Researcher: How does a nanobody grip a surface where charged side chains, exposed backbone and greasy patches lie side by side? The target is a RelE/StbE family mRNA interferase toxin, part of a type II toxin-antitoxin system from a Gammaproteobacteria bacterium.

The target sequence is MLMSSMIVSNDECYGTYHREAKRKGPRKPPRQISSDEKYEENLENHNYSNDIVDEIKKITQLFIERKDTVLRSNHNAHELDGPLIGFSSLHLYPSEYGDRDIVILYKIHRDDHVVLHKIGSHEYVYGKSKRK

The starting nanobody is QVQLQESGGGLEQAGDSLRLSCAASGLTSSTSAMGWFRQAPGKEREFVAYILRPIGLAYYTNSVKGRFTISRDNAKNTVYLQMNSLKPEDTAVYYCARRRRGRTNNYNPDNYYWGQGTQVTVSS

Co-folded model of the target and the binder:
Amino acid sequence: MLMSSMIVSNDECYGTYHREAKRKGPRKPPRQISSDEKYEENLENHNYSNDIVDEIKKITQLFIERKDTVLRSNHNAHELDGPLIGFSSLHLYPSEYGDRDIVILYKIHRDDHVVLHKIGSHEYVYGKSKRK
Amino acid sequence: QVQLQESGGGLEQAGDSLRLSCAASGLTSSTSAMGWFRQAPGKEREFVAYILRPIGLAYYTNSVKGRFTISRDNAKNTVYLQMNSLKPEDTAVYYCARRRRGRTNNYNPDNYYWGQGTQVTVSS
């Protein structure tokens, strides 16, 4: 949480593209969020229920607020290897069956900007041969 | 090919409200990200707000959070910016924007197609 008087006035809402010279000291600015066209298409095609959309919004806010410990502990956020090297993934829910089998594929650039690449089932995101 | 037509700009007093509209036409993907940027005199064009069409997820620059609301009408392929509690520092040309294909950084002005802009002037 940022107090308004404590907000650094430079381009904190802008990601790595227009980042001002880095400040040493207290906390990092909120992350920027962008989405790949495929992620947007996935959202349209899945037509998720309101409770799932709310969870997607909560996850997005966790990225913005740099709640990485929560993402790792509650959503199994982690870096991938093999064919998906350079990407990370997380799970919306602990249960991975039925309509709760929802994974987000993403990438964090320079710790400042998250690009959301895909959202869907384990099979869709990882391919049929899943070991995550 | 993508055509963006902004409307709704004008002269307002501080504290007033104004609603901007942007109609998109041409070869527009149903999933294309759309948003608003603004350019004040002597400054670079800056991100204001962005909306993902499928679920209405909106992102705002900090200086407008709580005052501005981006929304969409998918049937009309139109995006709105409701600007409440206007301040003199909101004075700018407001540009409707649609992200180019294959681009992922929603905050980078170079990743967008632009409308012609609509002037918003807020006097104290």

Modeller: Residues are numbered sequentially along each chain, without an antibody scheme. All structures and effects here come from computation, and none from experiment. Each variant is built on the running best and compared with it.

Researcher: What does L52W+I55L do in CDR2?

Modeller: Predicted affinity falls. In the starting design, L52 rests against target E40, and I55 against target L43 and V53. The variant has no reliable placement. Tryptophan may crowd the site, but the two mutations cannot be separated.

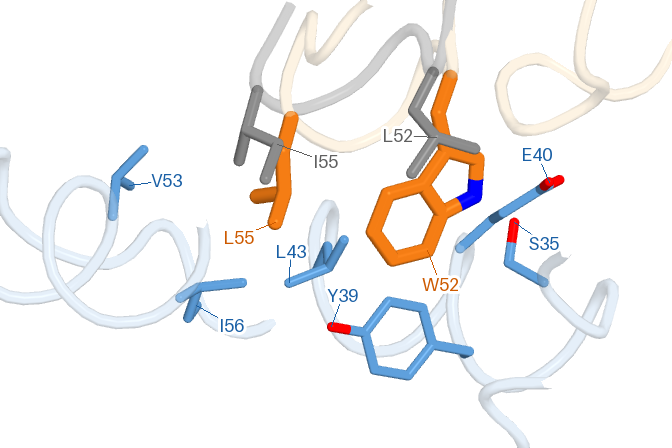
L52W+I55L overlaid on the earlier pose near target E40, L43 and V53, with old side chains gray, new ones orange and target residues blue. Throughout, dashed lines are the polar contacts of just the one model drawn; the text follows the consensus of the predictions, so the two can differ.

Researcher: And G102L in CDR3?

Modeller: It is computed to be unfavorable. G102 only grazes target E37, and with leucine the binding position becomes uncertain. The loop may need glycine's backbone freedom.

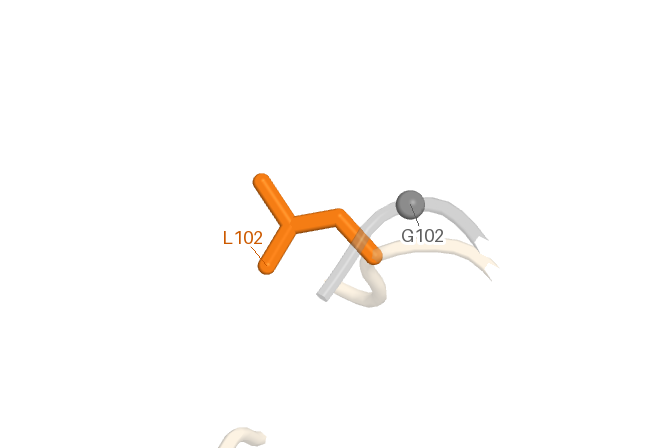
G102L overlaid on the earlier pose, with no target residue close enough to draw.

Researcher: How about S30G+P109S, in CDR1 and CDR3?

Modeller: Predicted affinity falls, and no dependable pose emerges. S30 only brushes target E44 and P109 has no consistent partner, so the contacts do not explain it.

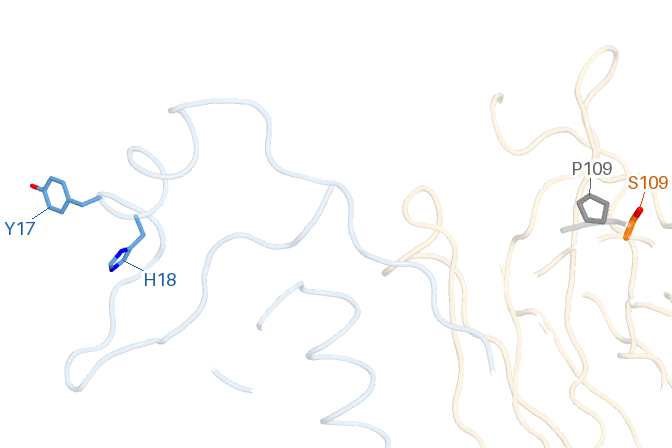
P109S with target Y17 and H18.

Researcher: What happens with N106I in CDR3?

Modeller: Predicted affinity rises, and this becomes the running best. Both residues lie against target S34 and hydrogen-bond to it through their own backbone, although the pose shifts. Isoleucine's branched side chain may favor an extended backbone suited to this target strand.

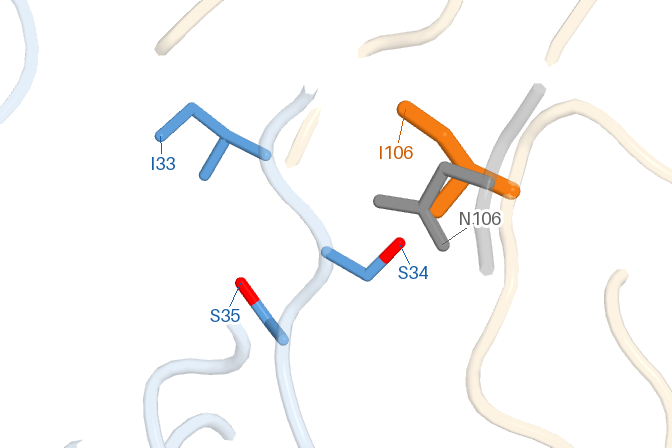
N106I with target I33, S34 and S35.

Researcher: What about L52D in CDR2?

Modeller: The mutation is computed to be unfavorable. L52 now touches target E40 and L43, whereas the aspartate variant cannot be placed with confidence. It probably gives up nonpolar contact while putting a negative charge beside another.

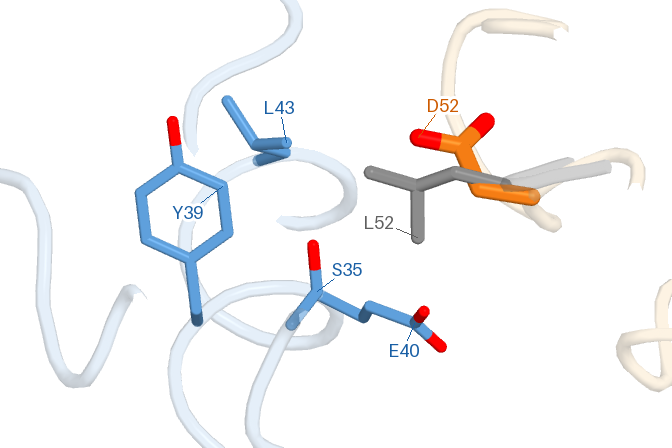
L52D with target Y39, E40 and L43.

Researcher: And I55Y in the same loop?

Modeller: Predicted affinity rises sharply, so it is carried forward. I55 touches target L43 and V53, with a backbone hydrogen bond to target K57. Tyrosine trades that bond for hydrogen bonds to the backbone of target L43, H46 and Y48, and lies against L43, Y48 and V53. It seems to fill a nonpolar patch while reaching its polar rim. The pose shifts too: binder R53 gains a salt bridge to target E44, while binder S30 loses a hydrogen bond to it.

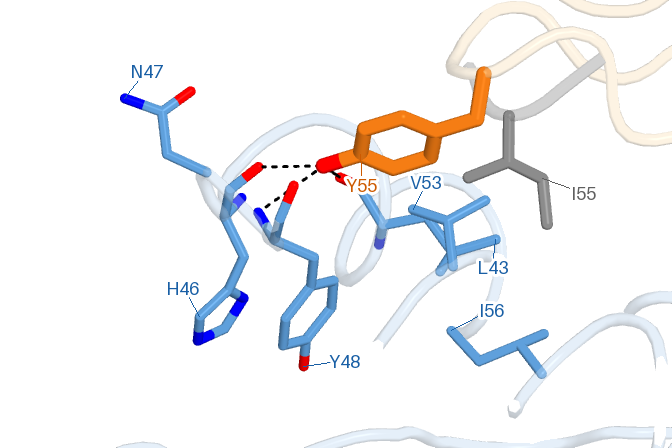
I55Y with target L43, H46, Y48 and V53.

Researcher: How does P54V+R103G, in CDR2 and CDR3, fare?

Modeller: The pair is computed to be favorable and joins N106I and I55Y in the running best. Valine covers target L43 and E44 as proline does, and neither residue at 103 has a steady partner. Binder R53 loses its salt bridge, and binder T104 loses contact with target D36 and V115. The contacts do not explain the gain, and neither mutation can be credited alone.

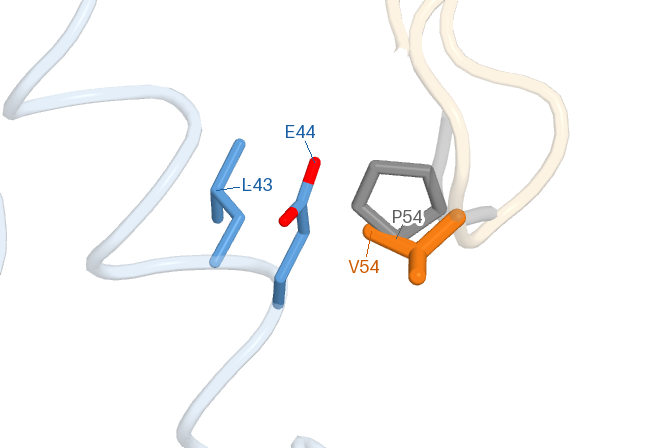
P54V with target L43 and E44.

Researcher: What about R53Y+R101Y, in those same loops?

Modeller: Predicted affinity falls steeply. R53 lies against target E44 and R101 forms a salt bridge with target E37; the variant has no trustworthy pose. Removing two positive charges beside glutamates is a plausible cause, though each one's share is unknown.

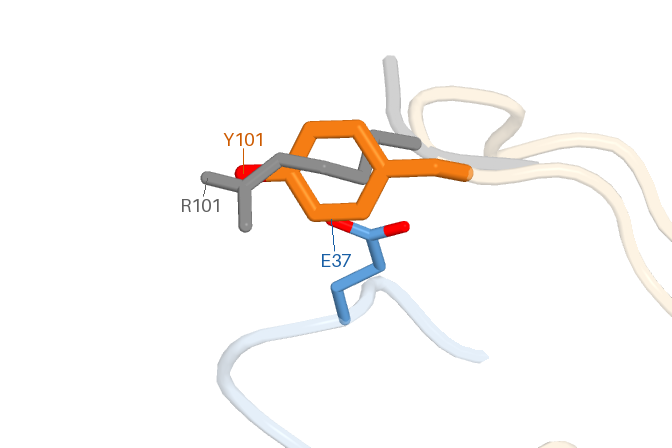
R101Y with target E37.

Researcher: And R99I+N105G in CDR3?

Modeller: This is computed to be strongly unfavorable, and the pose is unresolved. R99 forms a salt bridge with target E40 and hydrogen-bonds to the backbone of target S35, while N105 touches target H113. Isoleucine's side chain can make neither polar link, but the glycine may also contribute.

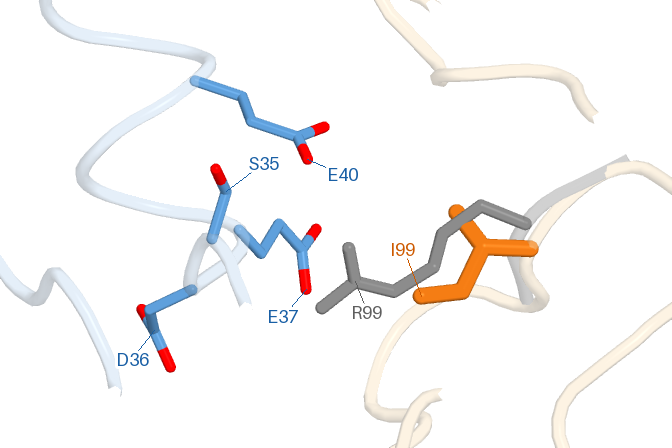
R99I overlaid on the earlier pose near target S35, E37 and E40.

Researcher: What does Y59F do in CDR2?

Modeller: Predicted affinity falls a long way. Y59 sits against target I33, S35 and T60 and hydrogen-bonds to S35. Phenylalanine keeps only the I33 contact, the pose shifts, and binder Y50 stops resting against target E40. The hydroxyl, their only difference, appears to hold the ring in place.

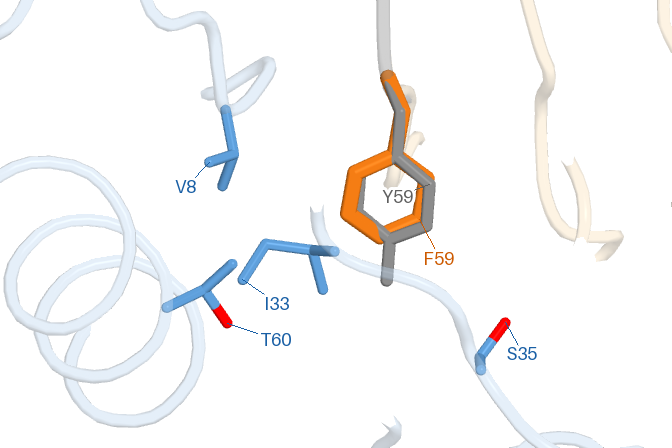
Y59F with target I33, S35 and T60, the old binder overlaid on the new pose.

Researcher: How about A33N in CDR1?

Modeller: It is computed to be highly unfavorable. Alanine scarcely reaches target E40, whereas asparagine hydrogen-bonds to it, and binder R53 regains its salt bridge to target E44. Those gains do not explain the outcome; the larger side chain may fit poorly here.

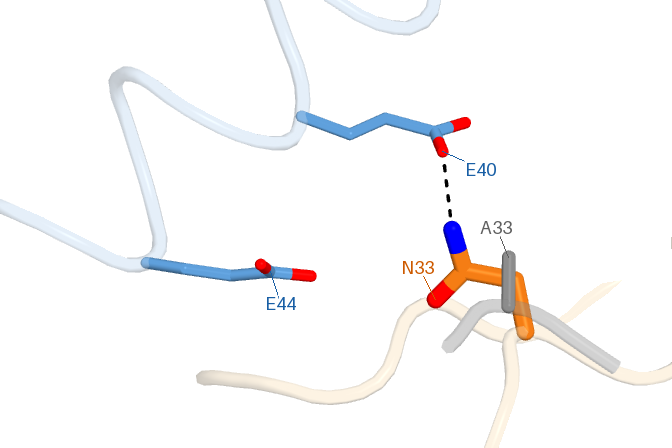
A33N with target E40 and E44.

Researcher: And Y59G+R99P, across CDR2 and CDR3?

Modeller: Predicted affinity falls heavily, with no credible placement. The pair removes the ring that covers target I33 and T60, the salt bridge to target E40, and both residues' hydrogen bonds to target S35. Either mutation could be responsible.

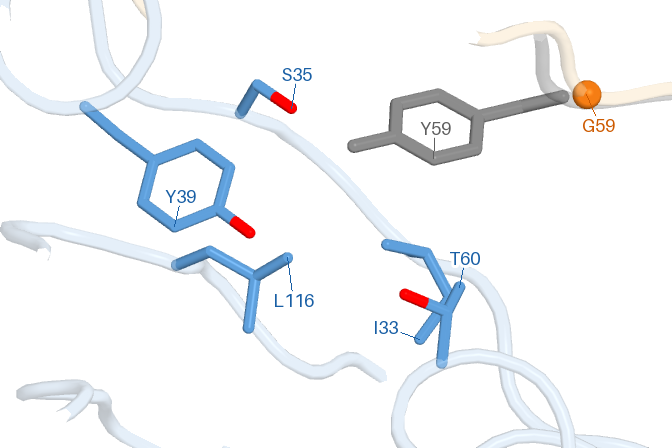
Y59G overlaid on the earlier pose near target I33, S35 and T60.

Researcher: What about R99Y alone?

Modeller: This is computed to be very unfavorable, and the pose is uncertain. Tyrosine can donate a hydrogen bond but cannot replace arginine's salt bridge to target E40. As a single mutation, it supports the inference that this position needs a long, positive side chain.

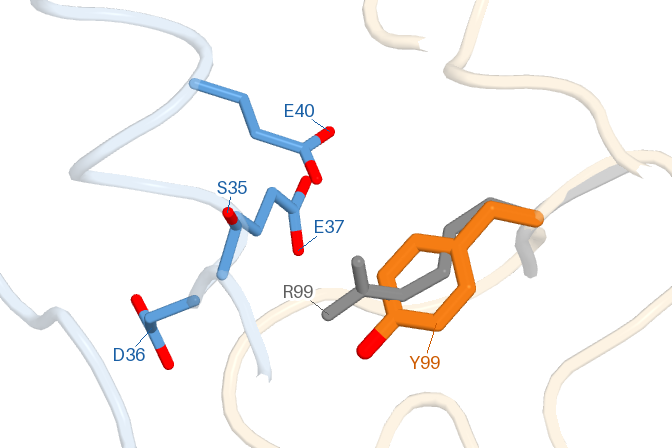
R99Y overlaid on the earlier pose near target S35, E37 and E40.

Researcher: How does Y107M in CDR3 compare?

Modeller: Predicted affinity falls. Y107 lies against target Q32 and hydrogen-bonds to the backbone of target I33; methionine touches target H113 instead. Binder I106 also loses its backbone bond to target S34. Despite new contacts elsewhere, the loop's hold on this strand seems to loosen.

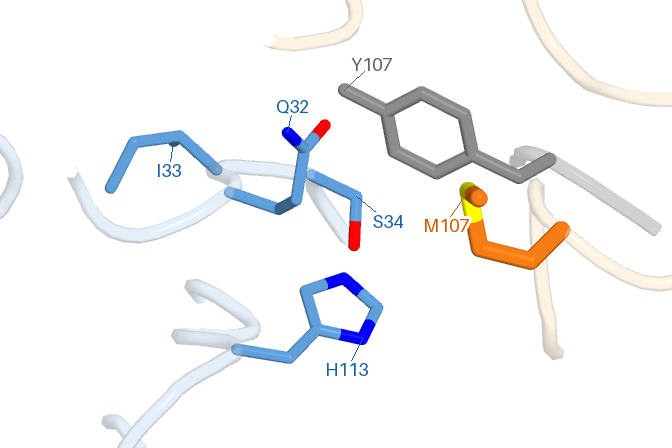
Y107M with target Q32, I33, S34 and H113.

Researcher: And Y55Q in CDR2?

Modeller: A large fall in predicted affinity follows. Glutamine only skims target V53, losing tyrosine's packing with target L43 and Y48 and its bonds to the H46 and Y48 backbone. Binder L57 picks up target L43 and V53, apparently without compensating. Polarity without the ring seems insufficient.

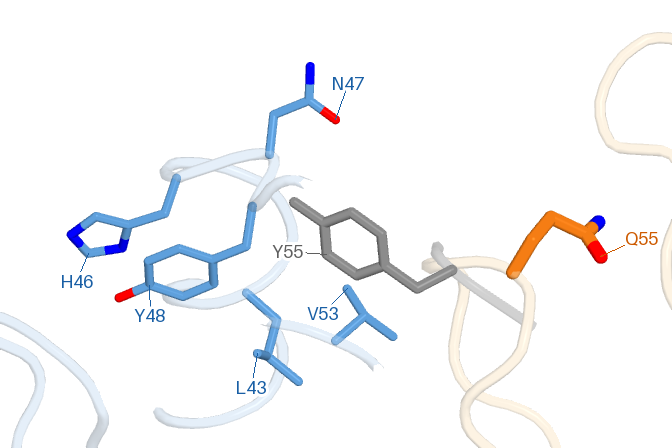
Y55Q with target L43, H46, Y48 and V53.

Researcher: What happens with L57E in that loop?

Modeller: It is computed to be strongly unfavorable. Leucine leans on target K57, which might suggest room for a salt bridge, yet the glutamate variant has no reliable pose. Leucine probably uses the lysine's hydrocarbon stem, in surroundings too nonpolar for a carboxylate.

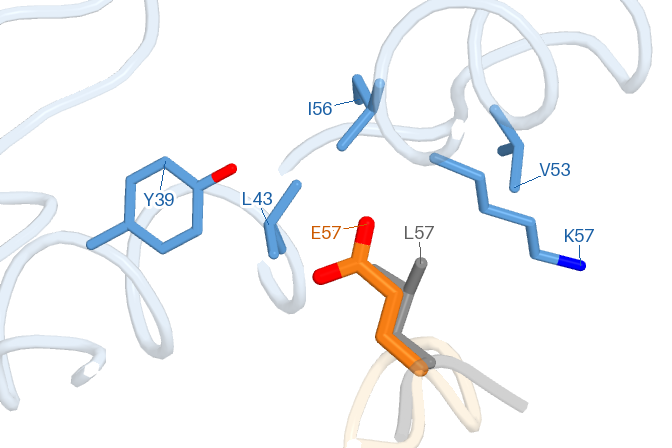
L57E overlaid on the earlier pose near target L43, V53 and K57.

Researcher: And A33S in CDR1?

Modeller: Predicted affinity is essentially unchanged, so alanine stays. Serine turns a marginal contact with target E40 into a hydrogen bond. Asparagine makes that bond too and fares far worse, suggesting that small size matters more here.

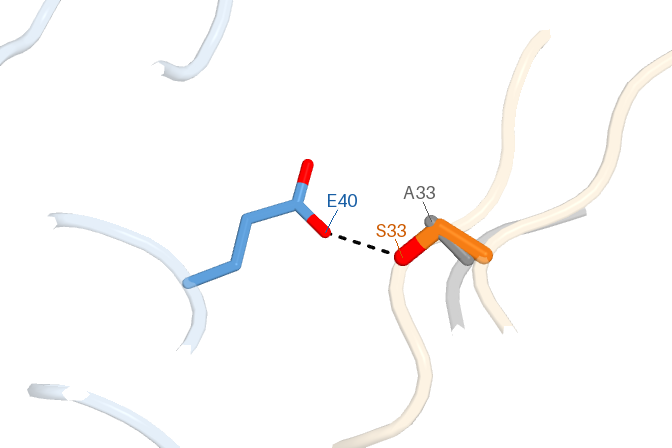
A33S with target E40.

Researcher: Which design is best overall?

Modeller: The one carrying P54V+I55Y+R103G+N106I. Its predicted affinity is far above the start's, and its interface is modelled with confidence.

Its sequence is QVQLQESGGGLEQAGDSLRLSCAASGLTSSTSAMGWFRQAPGKEREFVAYILRVYGLAYYTNSVKGRFTISRDNAKNTVYLQMNSLKPEDTAVYYCARRRRGGTNIYNPDNYYWGQGTQVTVSS

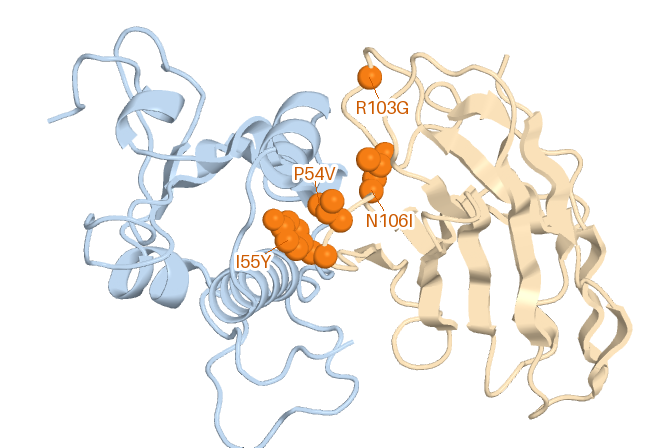
The final complex, with the target pale blue, the binder pale orange and side chains that differ from the start as orange spheres.

Researcher: What does this target want from a binder?

Modeller: The predictions favor tyrosines that both pack and hydrogen-bond: binder Y55 at target L43, H46, Y48 and V53, binder Y59 at target I33, S35 and T60, and binder Y107 at target Q32 and I33. They favor arginine at binder 99 facing target E40, and probably at 101 facing E37, though that position is only changed in a pair. Binder 106 does better as isoleucine, with its backbone bonded to target S34. Leucine suits binder 52 and 57, glycine suits 102, and 33 should stay small. The predictions argue against acidic side chains at 52 or 57, extra bulk at 33 or 102, and stripping those tyrosines of their polar or aromatic parts.